# Antibody Fv variants against a putative bacterial Fis-like DNA-binding protein

Target, whose residues appear without a chain prefix: MTQNNLDSLNETKISLRENVAEVMRHYFASLKGEEPCNVYDFFLDEIEEPLLTVVMKYTRNNQSEAARILGVSRGTLRTMLKKFDML

Starting Fv, with heavy (HC) and light (LC) chains each numbered sequentially: VH: QVQLVQSGAEVKKPGASVKVSCKASGYSLTQRSMHWVRQAPGQGLEWMGTISGHRGRINYAQKFQGRVSMTRDTSTSTVYMELSSLRYEDTAVYYCARITPMFGKDDDDDDDDDQHYWGQGTLVTVSS VL: QSVLTQPASVSGSPGQSITISCTGTSSDIGDDNPISWYQQHPGKAPKLMIYEVSNRPSGVSSRFSGSKSGNTASLTISGLQAEDEADYYCFSFGFYNIVVFGGGTKLTVL

A model of the two together, with the target as the first chain:
């Protein structure tokens, strides 16, 4: 997957990276004095679950093909799927 | 052995709330999602919602949005389902269940969580 | 919608074969979503009979088999026995661990 592919998916010409920054700015603004914590893992979970959902649907639940497309080992994929109760 | 043990039967009046508990043993609540499913007398299974294992993320069936609350206490290994504004048609047996997709098992799949487990059920009766 | 359609009831005689159907949309069944089947006797929690369309859990009789064609999944019970009299539910997982149940089928063994 290339940066040009990602940019072309955004009909408003706002890049994926700009959208991520906007979402994170809204998150920090919504805290109302609460201390942020675990932001890295929280953000990655928010990206990983829908990514896995779409890729698993594209491959019709073929784990080997999904792992190849994602660029991870099948073992890593299975760990990610179990984390989200998709396996 | 995974085991799900639910709180006892309850009788409630219309408009009240009920909170059913489900104590899990044999695994950590953070490992797998817990589902709540109800069954009215003579009726089929009705999915109410899920609380995920990893982060306790909630997904409620649309029918119950606004009336259902699912929570958990990992320190006591207990999940809770609370249904408010009870109506006569809410009379049912309420189950907690650990239900997982069972995609192609490996010989090396050391996760014994590839089974489905159900609590014994909790009868909630709504009557005046 | 999030409901799988099953016949309300089916019946058969001991020793016969019967098939219970489960029909949904392409987003429920036709996209190779995992289709499973529960058996439920009165007063008991459901028991998993078939998972991932056609696989049997350990301890489930080979008389139970599952299949799928298009948007319809099927549970077939051969060699019917009185103990098979129960309610049967198909179900699948939607996105984000949403569970979709069929309406259930009451099997009567005559």
């Amino acid at each position: 997957m290339t940066q040009n592919n990602l940019d072309s998916l955004n009909e408003t010409k706002i890049s994926l990276r700009e959208n991520v920054a906007e979402v994170m700015r809204h998150y920090f603004a919504s805290l109302k004095g609460e201390e942020p914590c675990n932001v890295y893992d929280f953000f990655l979970d928010e990206i990983e679950e829908p990514l896995l959902t779409v890729v698993m649907k594209y491959t019709r639940n073929n784990q080997s093909e999904a792992a190849r497309i994602l660029g991870v080992s099948r073992g890593t994929l299975r760990t990610m799927l179990k984390k989200f109760d998709m396996l | 052995q995974v085991q799900l043990v639910q709180s006892g039967a309850e009788v409630k009046k219309p408009g009240a709330s009920v909170k059913v508990s489900c104590k899990a043993s044999g695994y950590s609540l953070t490992q797998r999602s817990m589902h709540w499913v109800r069954q009215a007398p003579g009726q089929g299974l009705e999915w109410m919602g899920t609380i995920s294992g990893h982060r306790g993320r909630i997904n409620y069936a649309q029918k119950f949005q606004g009336r259902v609350s699912m929570t958990r206490d990992t320190s006591t290994s207990t999940v809770y389902m609370e249904l408010s504004s009870l109506r006569y048609e809410d009379t049912a047996v309420y189950y907690c269940a650990r239900i997982t997709p069972m995609f192609g098992k490996d010989d090396d799949d050391d996760d014994d969580d590839d089974q489905h487990y159900w609590g014994q059920g909790t009868l909630v009766t709504v009557s005046s | 919608q999030s409901v799988l359609t099953q016949p309300a009831s089916v019946s058969g005689s001991p020793g016969q074969s019967i098939t219970i159907s489960c029909t949904g949309t392409s987003s429920d069944i036709g996209d190779d979503n995992p289709i499973s089947w529960y058996q439920q006797h009165p007063g008991k929690a459901p028991k998993l009979m078939i998972y991932e369309v056609s696989n049997r859990p350990s301890g489930v009789s080979s008389r139970f088999s599952g299949s799928k064609s298009g948007n319809t999944a099927s549970l077939t019970i051969s060699g019917l026995q009185a103990e098979d009299e129960a309610d049967y539910y198909c179900f699948s997982f939607g996105f984000y661990n949403i569970v979709v149940f069929g309406g259930g089928t009451k099997l009567t063994v005559l």

All structures and substitution effects are computational predictions, not measurements.

## 1. HC Ser52Gly/Gly104Asn

HC Ser52 (CDR-H2) grazes target Asp85, and HC Gly104 (CDR-H3) grazes Arg74 and Arg78. Computed binding goes down, leaving the starting design as the incumbent. Both new residues make only marginal contact and the pose shifts. HC Arg32 and HC Ser33 lose interactions with Asp85, and the former approaches the like-charged Arg78 and Lys82. This rearrangement may explain the decline, although either substitution could cause it.

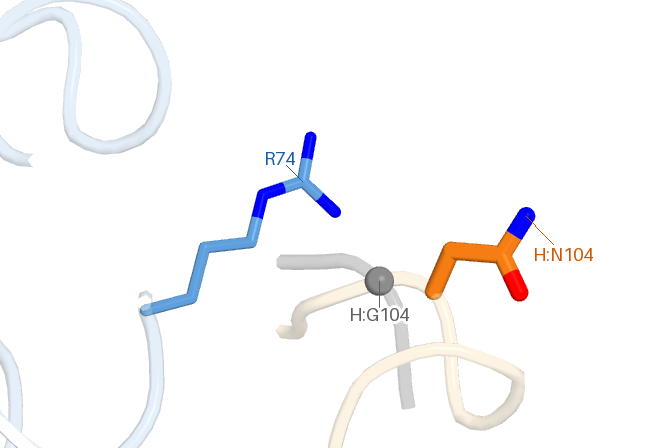
HC Gly104Asn near Arg74, with the old binder overlaid on the new pose (old side chain gray, new orange, target residues blue). Dashes in these pictures mark polar contacts in a single prediction; only those that persist from model to model count as bonds in the text.

## 2. LC Tyr96Phe

LC Tyr96 (CDR-L3) rests against target Glu49 and Pro50. Computed binding is essentially unchanged, and the incumbent stays. Phenylalanine keeps both contacts, suggesting that the hydroxyl is dispensable.

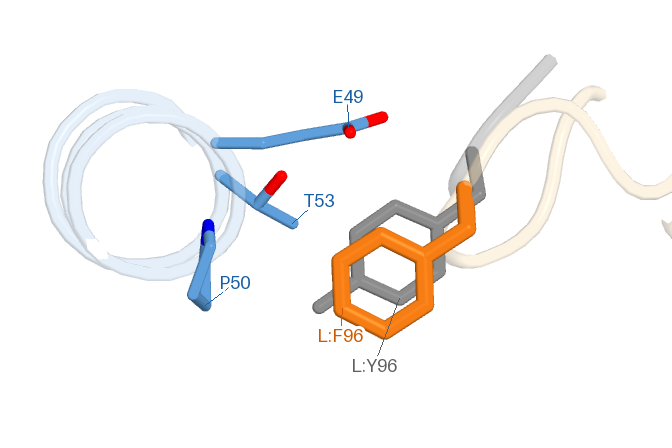
LC Tyr96Phe with target Glu49, Pro50 and Thr53.

## 3. HC Ser33His

HC Ser33 (CDR-H1) sits against target Asp85, hydrogen-bonding through both backbone and side chain. Computed binding drops sharply and the variant is discarded. No reliable pose emerges, plausibly because an imidazole cannot fit where the small hydroxyl meets the aspartate.

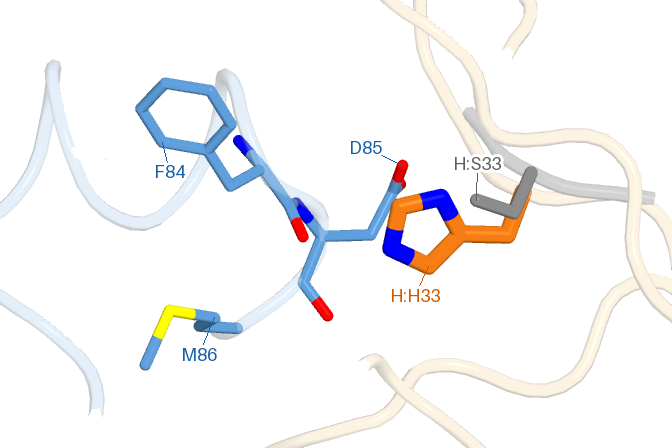
HC Ser33His overlaid on the earlier pose, with target Phe84, Asp85 and Met86.

## 4. HC Arg57His/LC Phe95Asp

HC Arg57 (CDR-H2) forms a salt bridge with target Glu46, while LC Phe95 (CDR-L3) lies against Thr53 and Lys57. Computed binding holds roughly level, so neither substitution is kept. The histidine scarcely reaches Glu46, but the aspartate retains Thr53 and pairs with Lys57. One salt bridge may compensate for the other.

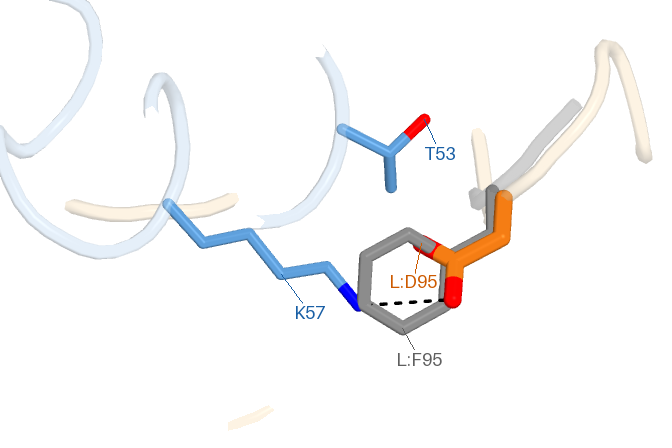
LC Phe95Asp with target Thr53 and Lys57.

## 5. HC Ser52Met

HC Ser52 has only a glancing contact with target Asp85. The substitution leaves computed binding about the same and is not adopted. Methionine reaches Phe84, and HC Arg57 switches its salt bridge from Glu46 to Glu49. The site apparently accommodates a longer side chain without net benefit.

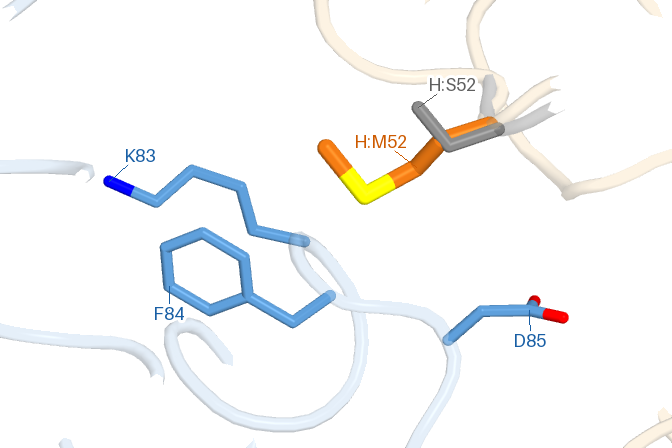
HC Ser52Met with target Lys83, Phe84 and Asp85.

## 6. HC Arg32Tyr

HC Arg32 (CDR-H1) forms a salt bridge with target Asp85 and a hydrogen bond to the Leu87 backbone. Computed binding goes down steeply, and arginine stays. The variant cannot be placed with confidence. Tyrosine probably lacks the charge and multiple hydrogen-bond donors suited to the target's acidic C-terminal segment.

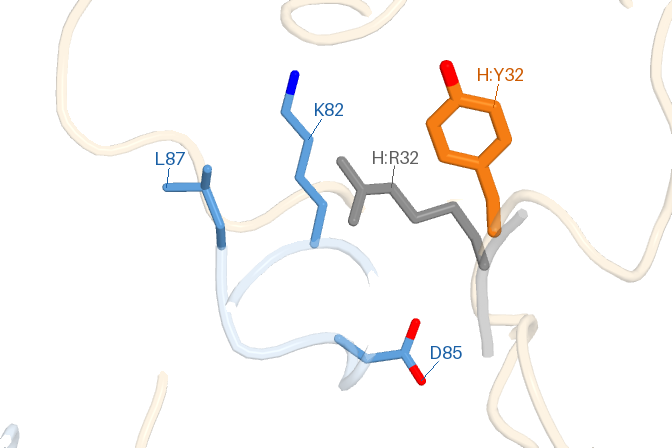
HC Arg32Tyr with target Lys82, Asp85 and Leu87.

## 7. HC Asp106Glu

HC Asp106 (CDR-H3) pairs with target Arg74. Computed binding falls, so the incumbent stands. Glutamate touches Arg74 without forming the salt bridge, which HC Asp109 takes up instead. The extra methylene may misplace the carboxylate despite preserving its charge.

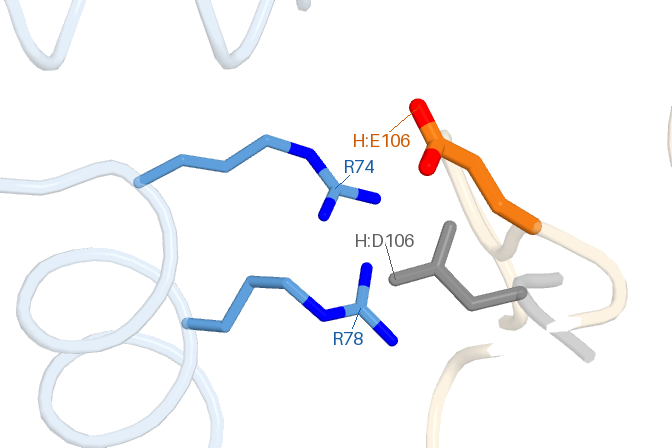
HC Asp106Glu with target Arg74 and Arg78.

## 8. HC Arg55Asn/Pro101Gln

HC Arg55 (CDR-H2) contacts target Asp41 and forms a salt bridge with Asp45; HC Pro101 (CDR-H3) lies against Met86. Computed binding goes up, and this variant becomes the incumbent.

HC Asn55 hydrogen-bonds to Asp45. HC Gln101 keeps the Met86 contact and adds a backbone-to-backbone hydrogen bond with Asp85, while the HC Phe103 backbone bonds to Met86 and Gln63. HC Arg32 exchanges its Asp85 salt bridge for a bond to the Lys82 backbone. Replacing proline frees a backbone NH, which may help CDR-H3 pair with the target's terminal loop, but neither substitution is tested alone.

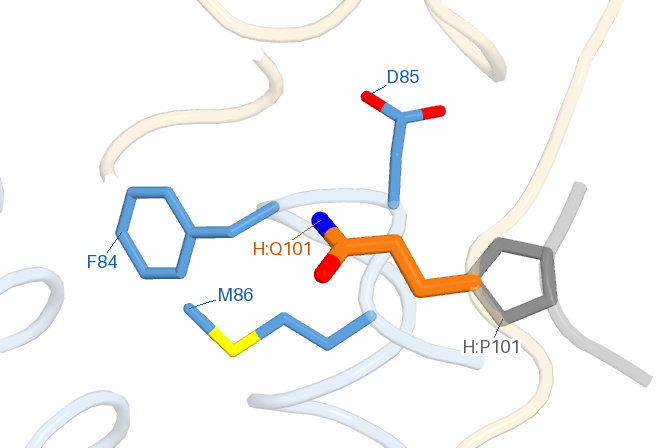
HC Pro101Gln with target Phe84, Asp85 and Met86.

## 9. HC Asp109Leu

In the incumbent, HC Asp109 (CDR-H3) bridges to target Arg74 and Arg78. Computed binding declines and aspartate is retained. Leucine finds no stable partner, and although HC Asp107 picks up Arg74, light-chain hydrogen bonds to Lys57 and Asn61 disappear. This basic patch seems to favor a carboxylate over a hydrocarbon.

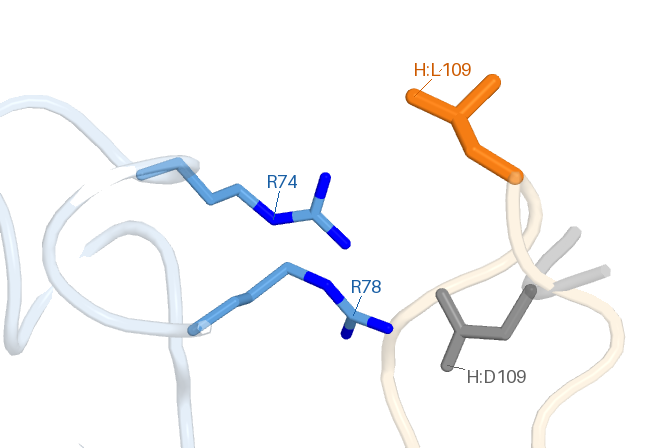
HC Asp109Leu with target Arg74 and Arg78.

## 10. HC Arg32Asp/Asp111Gln

HC Arg32 hydrogen-bonds to the backbones of target Lys82 and Leu87, and HC Asp111 (CDR-H3) pairs with the Lys82 side chain. A large drop in computed binding rules the variant out. HC Asp32 sits near the like-charged Asp85, HC Gln111 makes no lasting contact, and the shifted pose loses hydrogen bonds to Asp85 and Asp45. Repulsion is a plausible cause, though the lost Lys82 salt bridge may contribute.

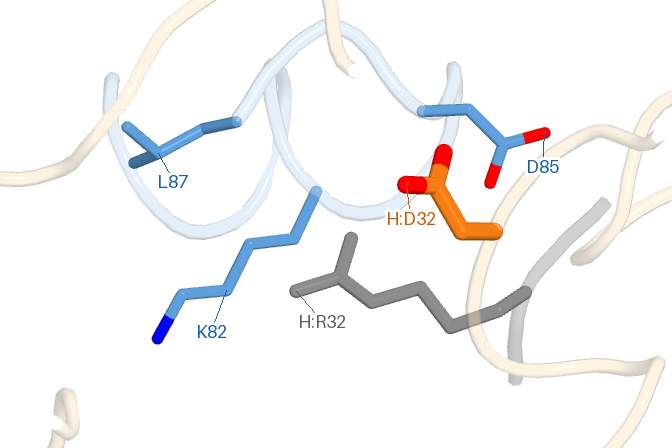
HC Arg32Asp with target Lys82, Asp85 and Leu87.

## 11. HC Ser33Met/His54Tyr

HC Ser33 makes its hydrogen bonds to target Asp85, while HC His54 (CDR-H2) bonds to Asp45 and leans on Lys83. Computed binding goes far down, and both substitutions are dropped. The pose is too uncertain to assign contacts. As in variant 3, a larger residue replaces the serine, which could suffice; the tyrosine's effect remains unresolved.

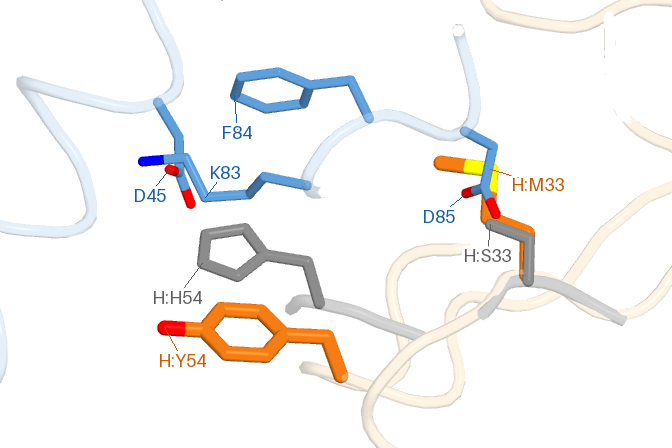
HC Ser33Met/His54Tyr overlaid on the earlier pose, with target Asp45, Lys83, Phe84 and Asp85.

## 12. HC Met102Ile/LC Glu52Gln

HC Met102 (CDR-H3) pairs backbone to backbone with target Met86, and LC Glu52 (CDR-L2) hydrogen-bonds to Asn61. With computed binding down, the incumbent remains. Both bonds give way to faint contacts. Isoleucine's β-branch may disturb the backbone pairing, and glutamine is a weaker acceptor than glutamate, but their effects cannot be separated.

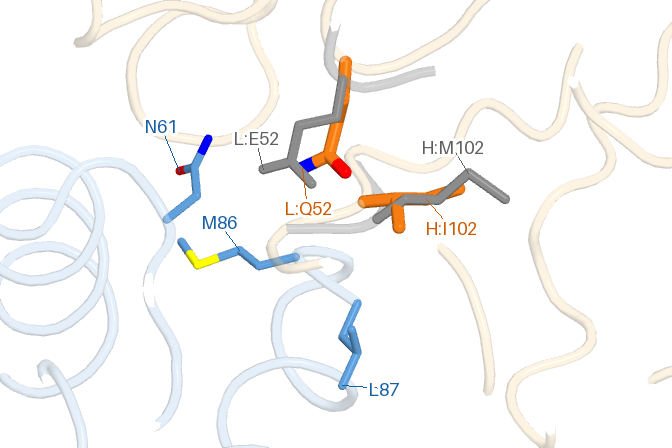
HC Met102Ile/LC Glu52Gln with target Asn61, Met86 and Leu87.

## 13. LC Asp32Tyr

LC Asp32 (CDR-L1) forms a salt bridge with target Arg60. Computed binding rises, making this variant the incumbent. Tyrosine lies across Lys57, Arg60 and Asn61, and its backbone hydrogen-bonds to Lys57. Broad contact between the ring and these side chains probably outweighs the lost ion pair.

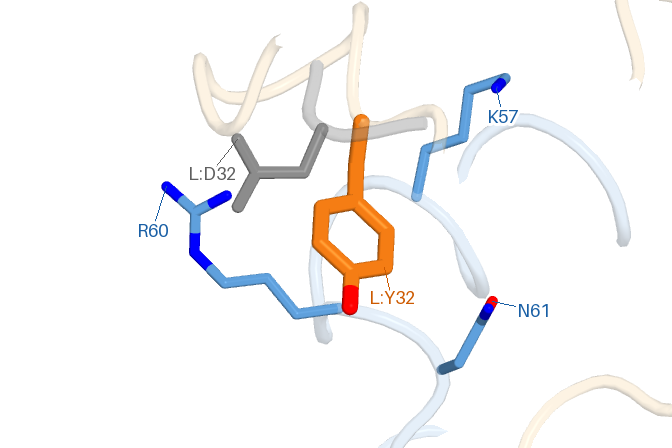
LC Asp32Tyr with target Lys57, Arg60 and Asn61.

## 14. HC Phe103Val/LC Ser27Tyr/LC Asp28Tyr

HC Phe103 (CDR-H3) nestles against target Met56, Asn61 and Met86, with backbone bonds to Gln63 and Met86. In CDR-L1, the LC Ser27 backbone bonds to Arg60, which LC Asp28 only brushes. Computed binding goes down and none is carried forward. Valine keeps the backbone bonds and Met86 contact but trades Met56 and Asn61 for Leu81, and neither tyrosine engages the target. Valine may be too short, although the CDR-L1 changes could also be responsible.

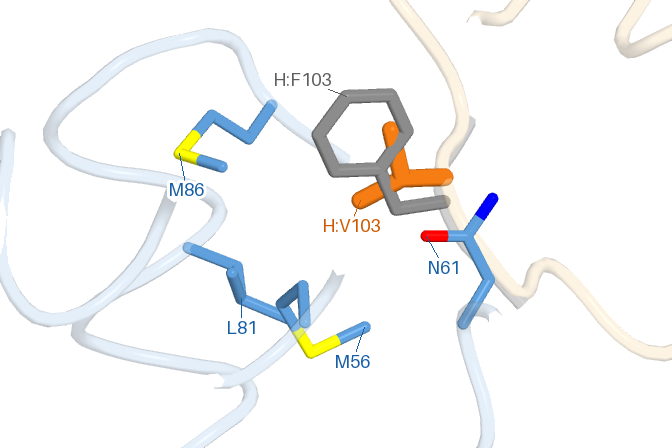
HC Phe103Val with target Met56, Asn61, Leu81 and Met86.

## 15. HC Phe103Leu

HC Phe103, contacting target Met56, Asn61 and Met86, is now replaced alone. Computed binding barely moves, and phenylalanine stays. Leucine reproduces these contacts and both backbone bonds, suggesting that the site needs hydrophobic reach more than aromaticity.

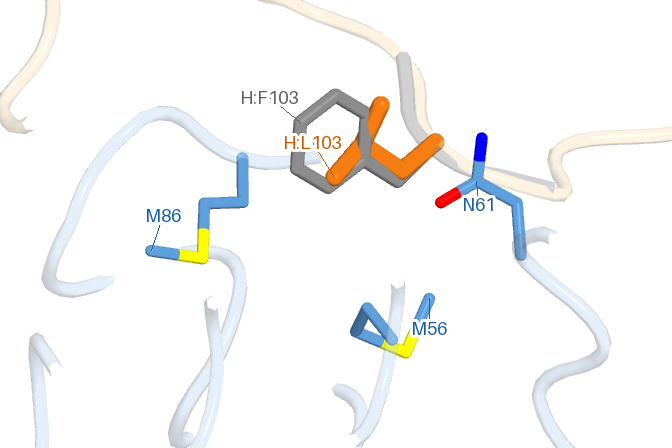
HC Phe103Leu with target Met56, Asn61 and Met86.

## 16. LC Gly30Asn

LC Gly30 (CDR-L1) only skims target Lys57. Computed binding falls markedly, so glycine is kept. Asparagine has no steady partner, LC Ser27 loses its bond to Arg60, and HC Arg57 loses packing against Phe42 and Glu46. These changes hardly explain so large an effect; the loop may depend on glycine's small size or flexibility.

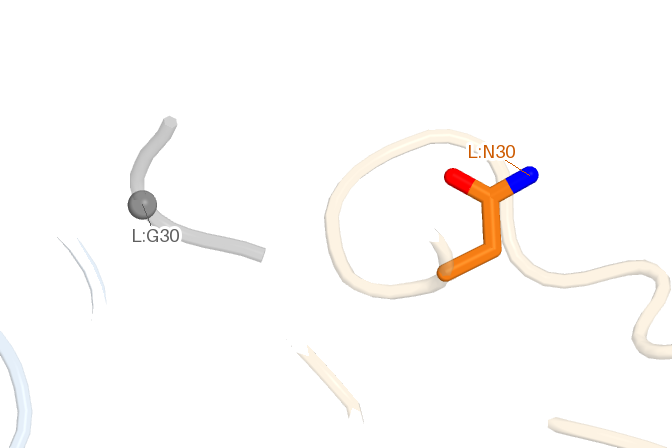
LC Gly30Asn, with the old binder overlaid on the new pose and no target residue close enough to draw.

## 17. HC Met34Ile/HC Asp114Ser/LC Tyr96Phe

HC Met34 (CDR-H1) and HC Asp114 (CDR-H3) have no persistent target contact, whereas LC Tyr96 rests on Glu49 and Pro50. Computed binding goes up, and all three substitutions enter the incumbent. LC Phe96 keeps the same contacts, and the other two positions still make none. Elsewhere, HC Arg32 regains its Asp85 salt bridge, and HC Asp106 and HC Asp108 pair with Arg74. Because LC Tyr96Phe was neutral in variant 2, the heavy-chain changes may help indirectly by positioning the loops, though neither is isolated.

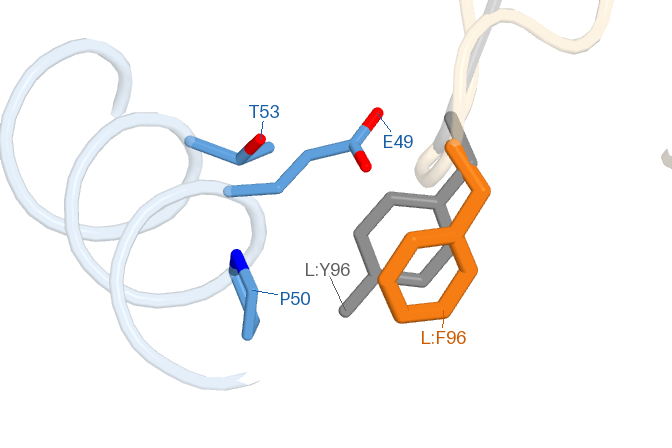
LC Tyr96Phe with target Glu49, Pro50 and Thr53.

## Final design and target preferences

Variant 17 is the best overall, with a confidently modelled interface and computed binding far above the start. It carries HC Met34Ile/Arg55Asn/Pro101Gln/Asp114Ser and LC Asp32Tyr/Tyr96Phe.

Final sequence: VH: QVQLVQSGAEVKKPGASVKVSCKASGYSLTQRSIHWVRQAPGQGLEWMGTISGHNGRINYAQKFQGRVSMTRDTSTSTVYMELSSLRYEDTAVYYCARITQMFGKDDDDDDDDSQHYWGQGTLVTVSS VL: QSVLTQPASVSGSPGQSITISCTGTSSDIGDYNPISWYQQHPGKAPKLMIYEVSNRPSGVSSRFSGSKSGNTASLTISGLQAEDEADYYCFSFGFFNIVVFGGGTKLTVL

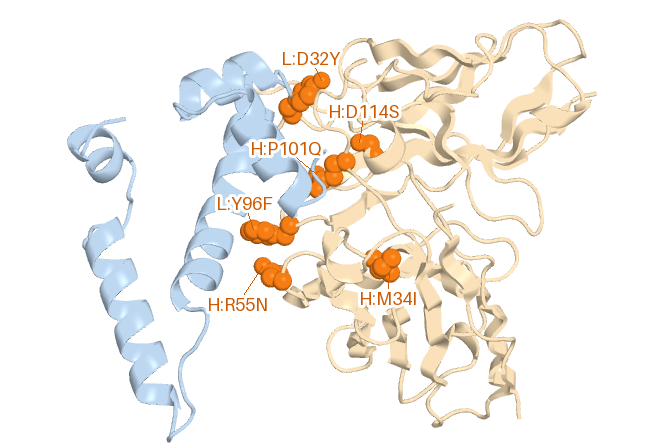
The final complex, with the target pale blue, the binder pale orange and side chains that differ from the start as orange spheres.

The predictions favor a binder anchored on the target's Asp85–Leu87 segment, using arginine at HC 32, a small serine at HC 33 and backbone pairing from HC 101–103. Phenylalanine or leucine at HC 103 covers Met56, Asn61 and Met86. Aspartates at HC 106 and 109 suit the basic Arg74/Arg78 patch, while HC His54 and HC Asn55 hydrogen-bond to Asp45. Tyrosine at LC 32 is preferred to aspartate against Lys57, Arg60 and Asn61, and either tyrosine or phenylalanine at LC 96 fits Glu49 and Pro50.

The predictions disfavor replacing HC Arg32, enlarging HC Ser33, lengthening HC Asp106, making HC 109 hydrophobic, or substituting asparagine for LC Gly30.